The target is a polyketide cyclase/dehydrase from Thermomonosporaceae: MSRVAVSAQAVSTASAERLFAVLTDWPRHGEWMPFTRAEGGQGVGAELRGWTGIGPVGFLDTMVITEWTPGRRVAVRHTGRLVRGEAYFETAPLPAGGTVVWAERLELPLGPLGRAGWLLIGPLVRALMRLGLRRLARLAERDEGAAPPGRAR

The starting design is a 93-residue minibinder: SNLTYDEIFELLMNGEISLEEFVDLFLEKMFGDIDDDEDYDYDDDDEYKLFQYAKVVVGALLLLFAKIVEASKGNEEVINAAFVAIIIVMYTI

A model of the two together, with the target as the first chain:
Amino acid sequence: MSRVAVSAQAVSTASAERLFAVLTDWPRHGEWMPFTRAEGGQGVGAELRGWTGIGPVGFLDTMVITEWTPGRRVAVRHTGRLVRGEAYFETAPLPAGGTVVWAERLELPLGPLGRAGWLLIGPLVRALMRLGLRRLARLAERDEGAAPPGRAR
Amino acid sequence: SNLTYDEIFELLMNGEISLEEFVDLFLEKMFGDIDDDEDYDYDDDDEYKLFQYAKVVVGALLLLFAKIVEASKGNEEVINAAFVAIIIVMYTI
């Protein structure tokens, strides 16, 4: 089986809970990850839909939430045709902020050829994950200290 | 700097920017703040090299994509097929 693992991490002055709140505010996903938009629910069993593309051009990536620990962890299984495998995000507190980890275990197509392709593309995927988490951290830092009560919906 | 990726794409589709301008704007939005060294948690040379590699590869893929968009004359089915094919090639290479 041709599977690969890739992960990235970032630190932030924002709390673990703030990082998790921004991370799971799916409509804001495109603010920190390029090429993507997302929508979906929360909690175990909720569906997520991620659009990977530019403008109206791209493809839909579907997922189901398999683990949900509020303020700490969300895990998903990719249920689409193109992206398969499992992923999670996990936040944890630091004395002056928090951390976020993003990990993917992906099934590669085409066996040995897919593995060879991963040698070239894997660093790109990791770089984009690192970029996204750095932006997520900054986004969460902007929101720090502002917990508007009007978000009760 | 406040343009979204979708807005940059729409400018290309409307003929308001060239292929080269599209690639430049897109790359600036994706990678621009890494080069400014405003980030105090700048880790090491390996991270910097990783992002520079990614910038080159993404730039090449964006140029290819933009050329396909131009050749398709805005046909969404052709553009979608090209995008998926590029993603598949990335997974196979």

The site is largely hydrophobic, with a positively charged rim. Binder helices 1 and 2 cover the target's Pro34, Phe35 and Ile54. Helix 3 lies along the target helix bearing Pro123 to Leu131, and helix 4 meets the strand around the target's Val57 before giving way to a C-terminal tail. Acidic binder residues pair with the target's Arg130, Arg134 and Arg138.

All structures and binding effects here are computed by a model, not measured. Each mutant is built on the running best, initially the starting design, and compared with it.

What does N80Q/T92V do in helix 4 and the tail?

Prediction: The mutant ranks about the same and is set aside. The binder's Gln80, like the shorter Asn80, rests on the target's Val57 and hydrogen-bonds to the backbone of Gly58, so either amide seems to serve. Binder Thr92 only grazes the target's Leu110, and valine finds no lasting partner.

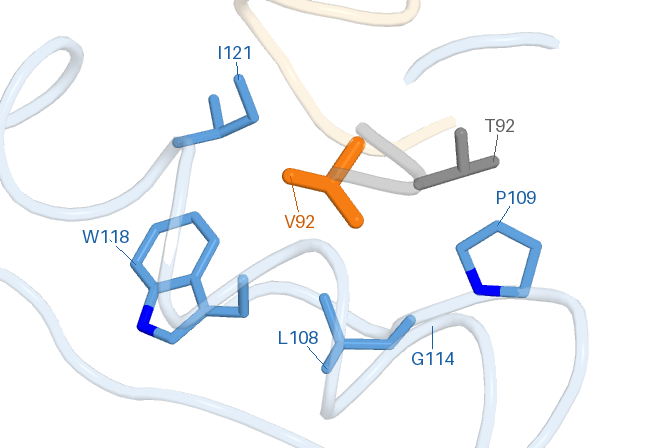
T92V, with the old binder laid onto the new pose, shows the old side chain in gray, the new in orange, and target residues including Pro109, Trp118 and Ile121 in blue. Dashes in these pictures mark polar contacts in a single prediction; only those that persist from model to model count as bonds in the text.

How does I79A/V89F fare in the same two segments?

Prediction: The modelled interface improves, and this becomes the running best. Alanine at binder position 79 retains only a trace of isoleucine's contact with the target's Val57, while neither valine nor phenylalanine at 89 steadily engages the target. Farther away, binder Phe9 gains contact with target Gly55. These contacts do not clearly explain the gain.

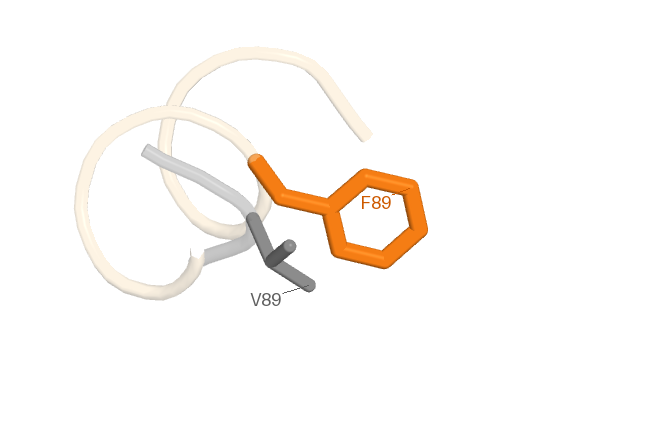
V89F is shown with no target residue near enough to draw.

What happens when D33E/E47D swaps acids in helices 2 and 3?

Prediction: Predicted affinity holds level, so the running best stands. Binder residue 33 keeps its salt bridge to the target's Arg135, and residue 47 still pairs with the target's Arg130 and Arg134. Long, flexible arginines can probably follow a carboxylate that moves a little.

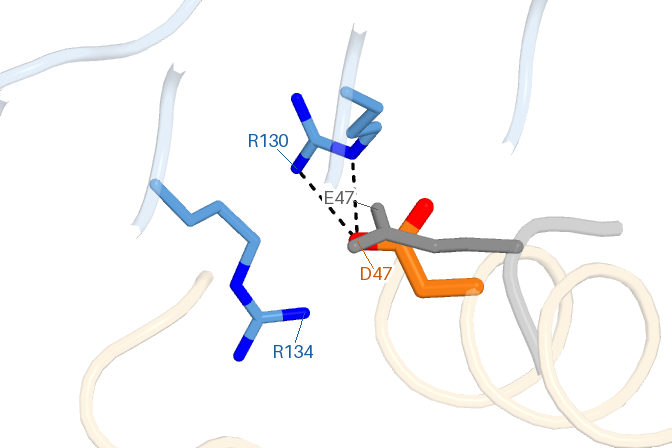
E47D appears beside the target's Arg130 and Arg134.

What does a proline in the tail, I88P, bring?

Prediction: This replacement is computed to be favorable and is carried forward. The binder's Ile88 brushes the target's Leu82, whereas Pro88 has no steady contact. Elsewhere, binder Glu47 now lies against target Arg130. Proline restricts the backbone and may influence how the tail settles, but the local contacts offer no explanation.

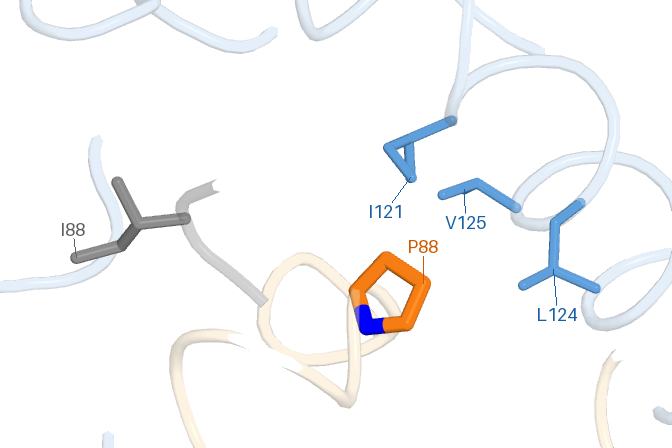
I88P is shown with the target's Ile121, Leu124 and Val125, the old binder laid onto the new pose.

How does F26M/P88W, in helix 2 and the tail, compare?

Prediction: The ranking hardly moves, and neither replacement is kept. Binder Trp88 reaches the target's Arg81, Leu82 and Pro109, which proline does not. However, binder Met26 keeps only the target's Ile54, losing phenylalanine's contact with Phe35, and packing on target Val57 and Arg130 also lapses. Binder Tyr5 picks up Phe35, and the gains and losses may simply cancel.

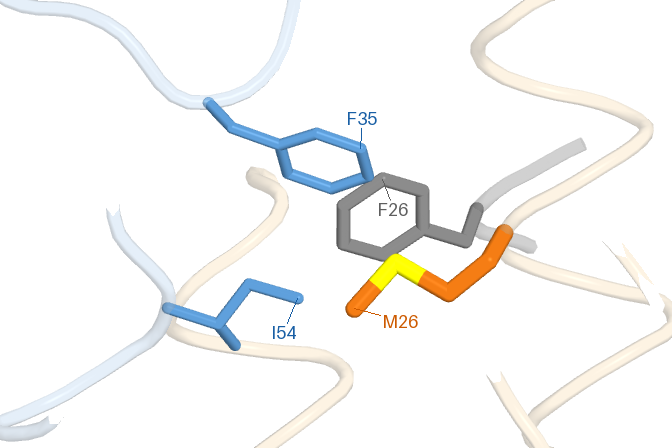
F26M appears with the target's Phe35 and Ile54.

What follows from Y42R/L62E, which puts charges in helix 3 and the loop before it?

Prediction: The modelled interface deteriorates sharply, and the mutant is dropped. In the running best, Tyr42 lightly touches the target's Arg134, and Leu62 skims the target's Phe35 and Ile54. The mutant cannot be placed reliably, so its contacts are unknown. Arg42 may be repelled by the arginine rim, and Glu62 may bury a charge among hydrophobic groups. Either could be responsible.

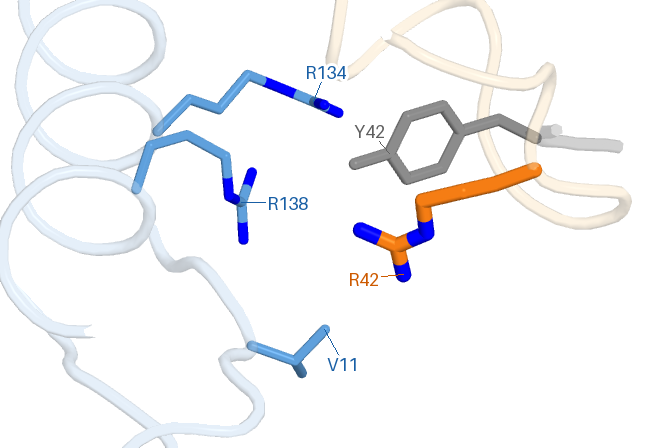
Y42R is shown near the target's Val11, Arg134 and Arg138, the mutant laid onto the earlier design's pose.

What about N80Q/P88S, in helix 4 and the tail?

Prediction: Predicted affinity falls, and the running best stays. Binder Gln80 preserves the contact with target Val57 and the hydrogen bond to Gly58, and Ser88 makes faint contact with target Leu82. Yet the whole binder shifts, losing packing against the target's Gly53 and Arg130 and between its own Ala79 and Val57. That shift may be the cost, though it cannot be assigned to either replacement.

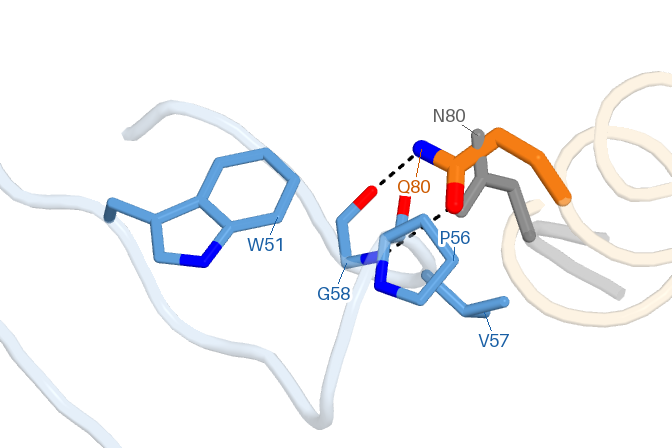
N80Q appears with the target's Trp51, Pro56, Val57 and Gly58.

Where does V58M/Y91P, in helix 3 and the tail, rank?

Prediction: It ranks far higher and becomes the running best. Binder Val58 hardly reaches the target's Leu124, but the longer Met58 presses on it and on Phe35. Binder Pro91 settles against the target's Glu104 and Leu106, where tyrosine only skirts Val83 and Pro109. The binder's Phe31 and Met90 also gain target Leu128, although Lys29 loses its backbone hydrogen bond to target Arg135. Fuller hydrophobic packing plausibly explains the gain, with each replacement's share unknown.

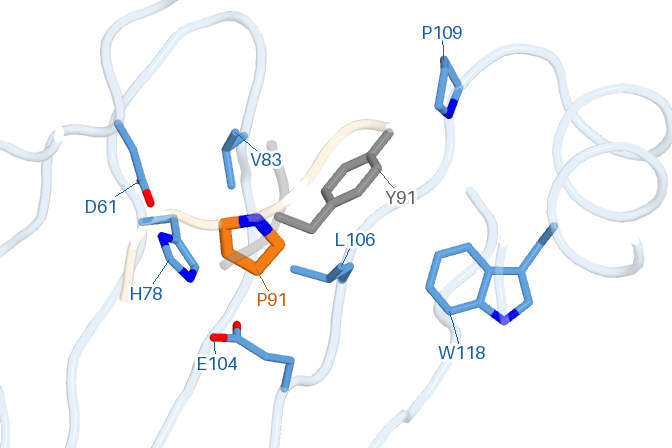
Y91P is shown among target residues including Val83, Glu104, Leu106 and Pro109.

What does adding a hydroxyl in helix 3 with F51Y do?

Prediction: The replacement is computed to be roughly neutral and is not kept. Like phenylalanine, binder Tyr51 lies on the target's Ala127 and Leu131, though it no longer packs against Arg130. The ring appears to do the useful work.

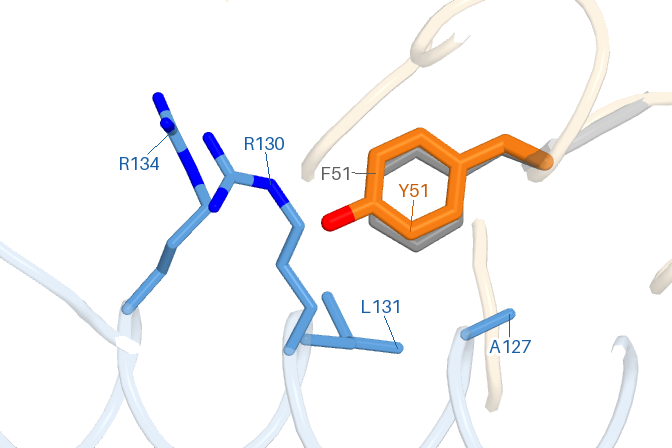
F51Y appears beside the target's Ala127, Arg130, Leu131 and Arg134.

How do the larger side chains of F26W/D33E fare in helix 2?

Prediction: The pair ranks lower and is discarded. Binder Trp26 touches the same target residues as phenylalanine, Phe35 and Ile54, while Glu33 keeps the salt bridge to target Arg135 but loses Arg138. Binder Lys29 regains its hydrogen bond, but Phe31 leaves target Leu128. Since D33E is tolerated alongside E47D, crowding by tryptophan is a reasonable but unproven suspect.

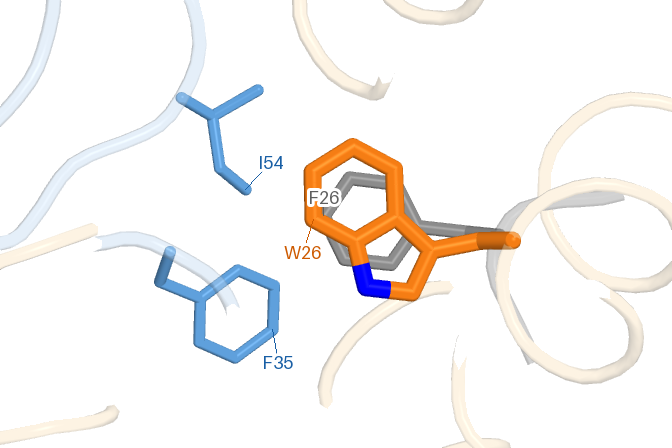
F26W is shown with the target's Phe35 and Ile54.

What comes of F26T/I87F, in helix 2 and the tail?

Prediction: Predicted affinity rises, and both replacements are carried forward. The smaller Thr26 of the binder holds target Phe35 and releases Ile54, which the binder's Tyr5 and Phe22 now cover. Binder Phe87 just reaches target Phe59, where isoleucine has no steady partner. Meanwhile, binder Met58 leaves target Phe35, and Pro91 leaves target Glu104 and Leu106. The benefit may lie in this wider repacking.

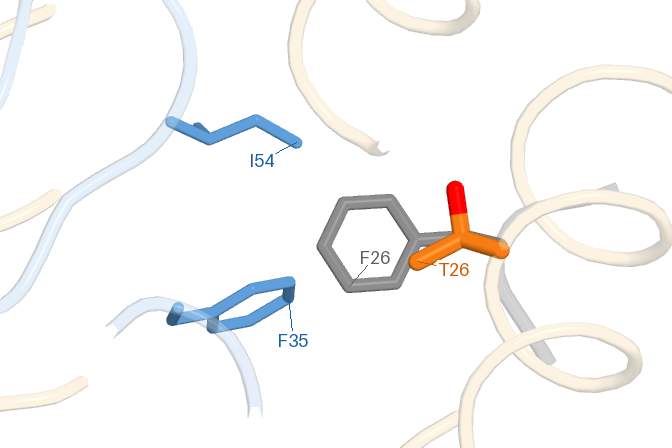
F26T appears next to the target's Phe35 and Ile54.

What is the effect of A54I in helix 3?

Prediction: It is computed to be unfavorable, so alanine stays. The binder's Ala54 sits lightly against the target's Leu124 and Ala127, while isoleucine packs against Ala127 and Leu128. Despite some new contacts elsewhere, binder Leu50 loses target Pro123, and binder Tyr5 and Phe22 lose the target's Ile54. The branched side chain may act as a wedge in a close-fitting spot.

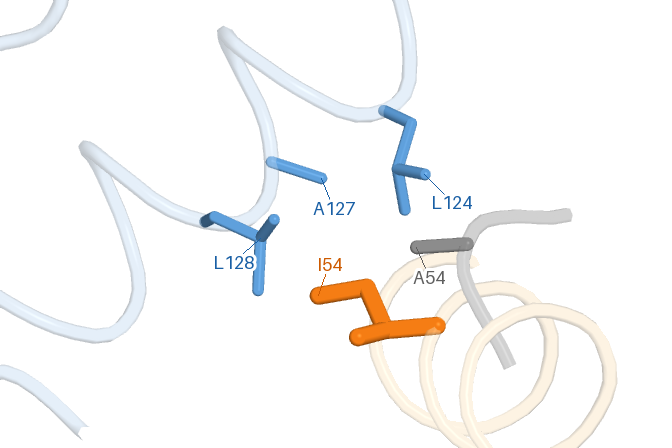
A54I is shown with the target's Leu124, Ala127 and Leu128.

How does helix 1 respond to F9V?

Prediction: The modelled interface is about as good as before, and the running best is unchanged. Binder Phe9 spans the target's Ile54 and Pro56, whereas valine reaches only Ile54. The binder's Met13 takes over Pro56, which may compensate, even as its Phe22 and Phe65 lose target Ile54.

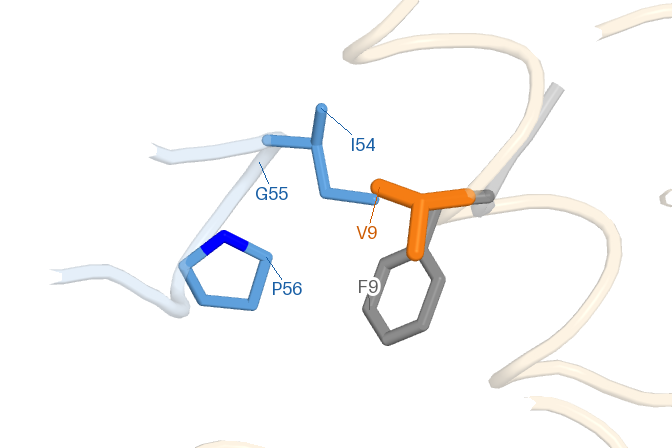
F9V appears beside the target's Ile54, Gly55 and Pro56.

What does P88S do on its own in the tail?

Prediction: The mutant ranks level with the running best, which keeps proline. Binder Ser88 packs against the target's Phe59 and Leu82, where Pro88 now grazes Phe59 and Val83. Binder Pro91 trades target Met33 for Glu104 and Leu106, and Met90 loses target Phe35 and Thr52. In this background, the tail seems to have comparable alternative arrangements.

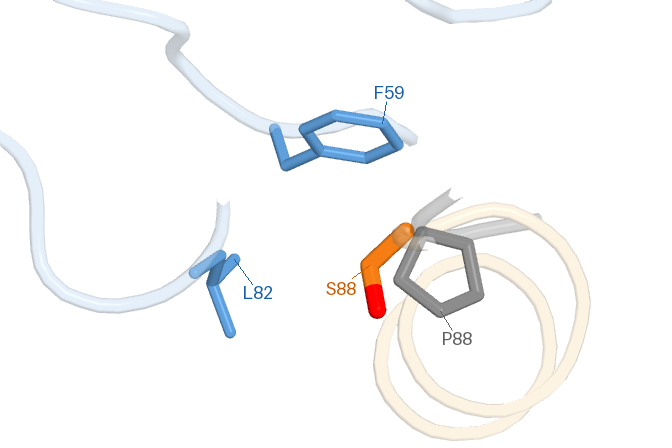
P88S is shown with the target's Phe59 and Leu82.

What happens with I93Q at the C-terminus?

Prediction: Predicted affinity is essentially unchanged, and isoleucine remains. Binder Ile93 nestles among the target's Trp26, His29, Leu48, Met63 and Val76. Glutamine gives up Leu48 and Val76 but keeps the rest, along with a backbone hydrogen bond to target His78, which may explain the tolerance.

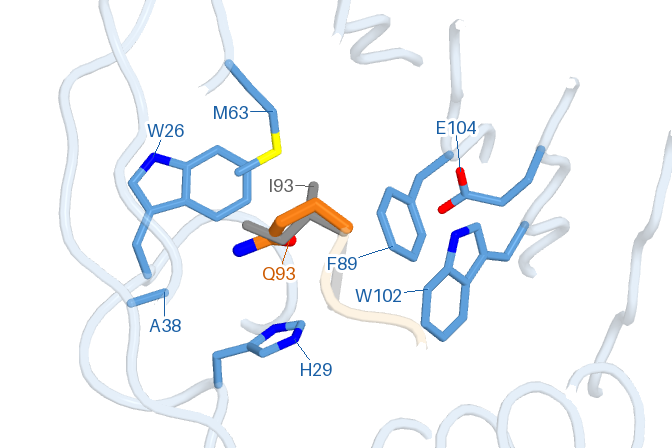
I93Q appears among target residues including Trp26, His29, Met63 and Trp102.

The overall best design carries F26T/V58M/I79A/I87F/I88P/V89F/Y91P. It ranks far higher than the start, and its interface is predicted with confidence: SNLTYDEIFELLMNGEISLEEFVDLTLEKMFGDIDDDEDYDYDDDDEYKLFQYAKVVMGALLLLFAKIVEASKGNEEVANAAFVAIFPFMPTI

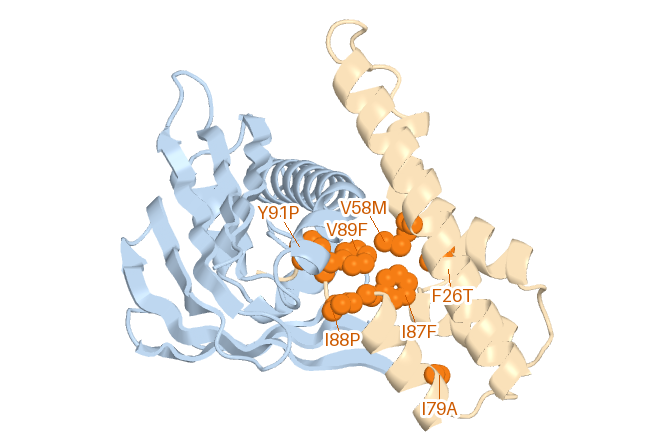
The final complex shows the target in pale blue and the binder in pale orange, with side chains that differ from the start as orange spheres.

The predictions favor broad hydrophobic coverage of this target. Binder Tyr5, Phe9, Phe22 and Thr26 share the patch around the target's Phe35 and Ile54. Binder Leu50, Phe51 and Met58 line the target helix from Pro123 to Leu131, with a ring at 51 and a long, flexible side chain at 58. The binder's aromatic Phe83 covers the target from Thr52 to Phe59, beside an amide at 80 that bonds to the target's Gly58 backbone. At the rim, acids at binder positions 33 and 47 meet the target's arginines.

They also favor a mostly nonpolar tail, with binder Phe89, Met90 and Pro91 against the target surface around Val125 and Leu128, and residue 93 reaching the target's Trp26 and His78. Binder positions 9, 88 and 93 allow some variety. The predictions argue against bulk at binder position 54 and, less certainly because the replacements come in pairs, against tryptophan at 26, arginine at 42, glutamate at 62, and Gln80 combined with Ser88.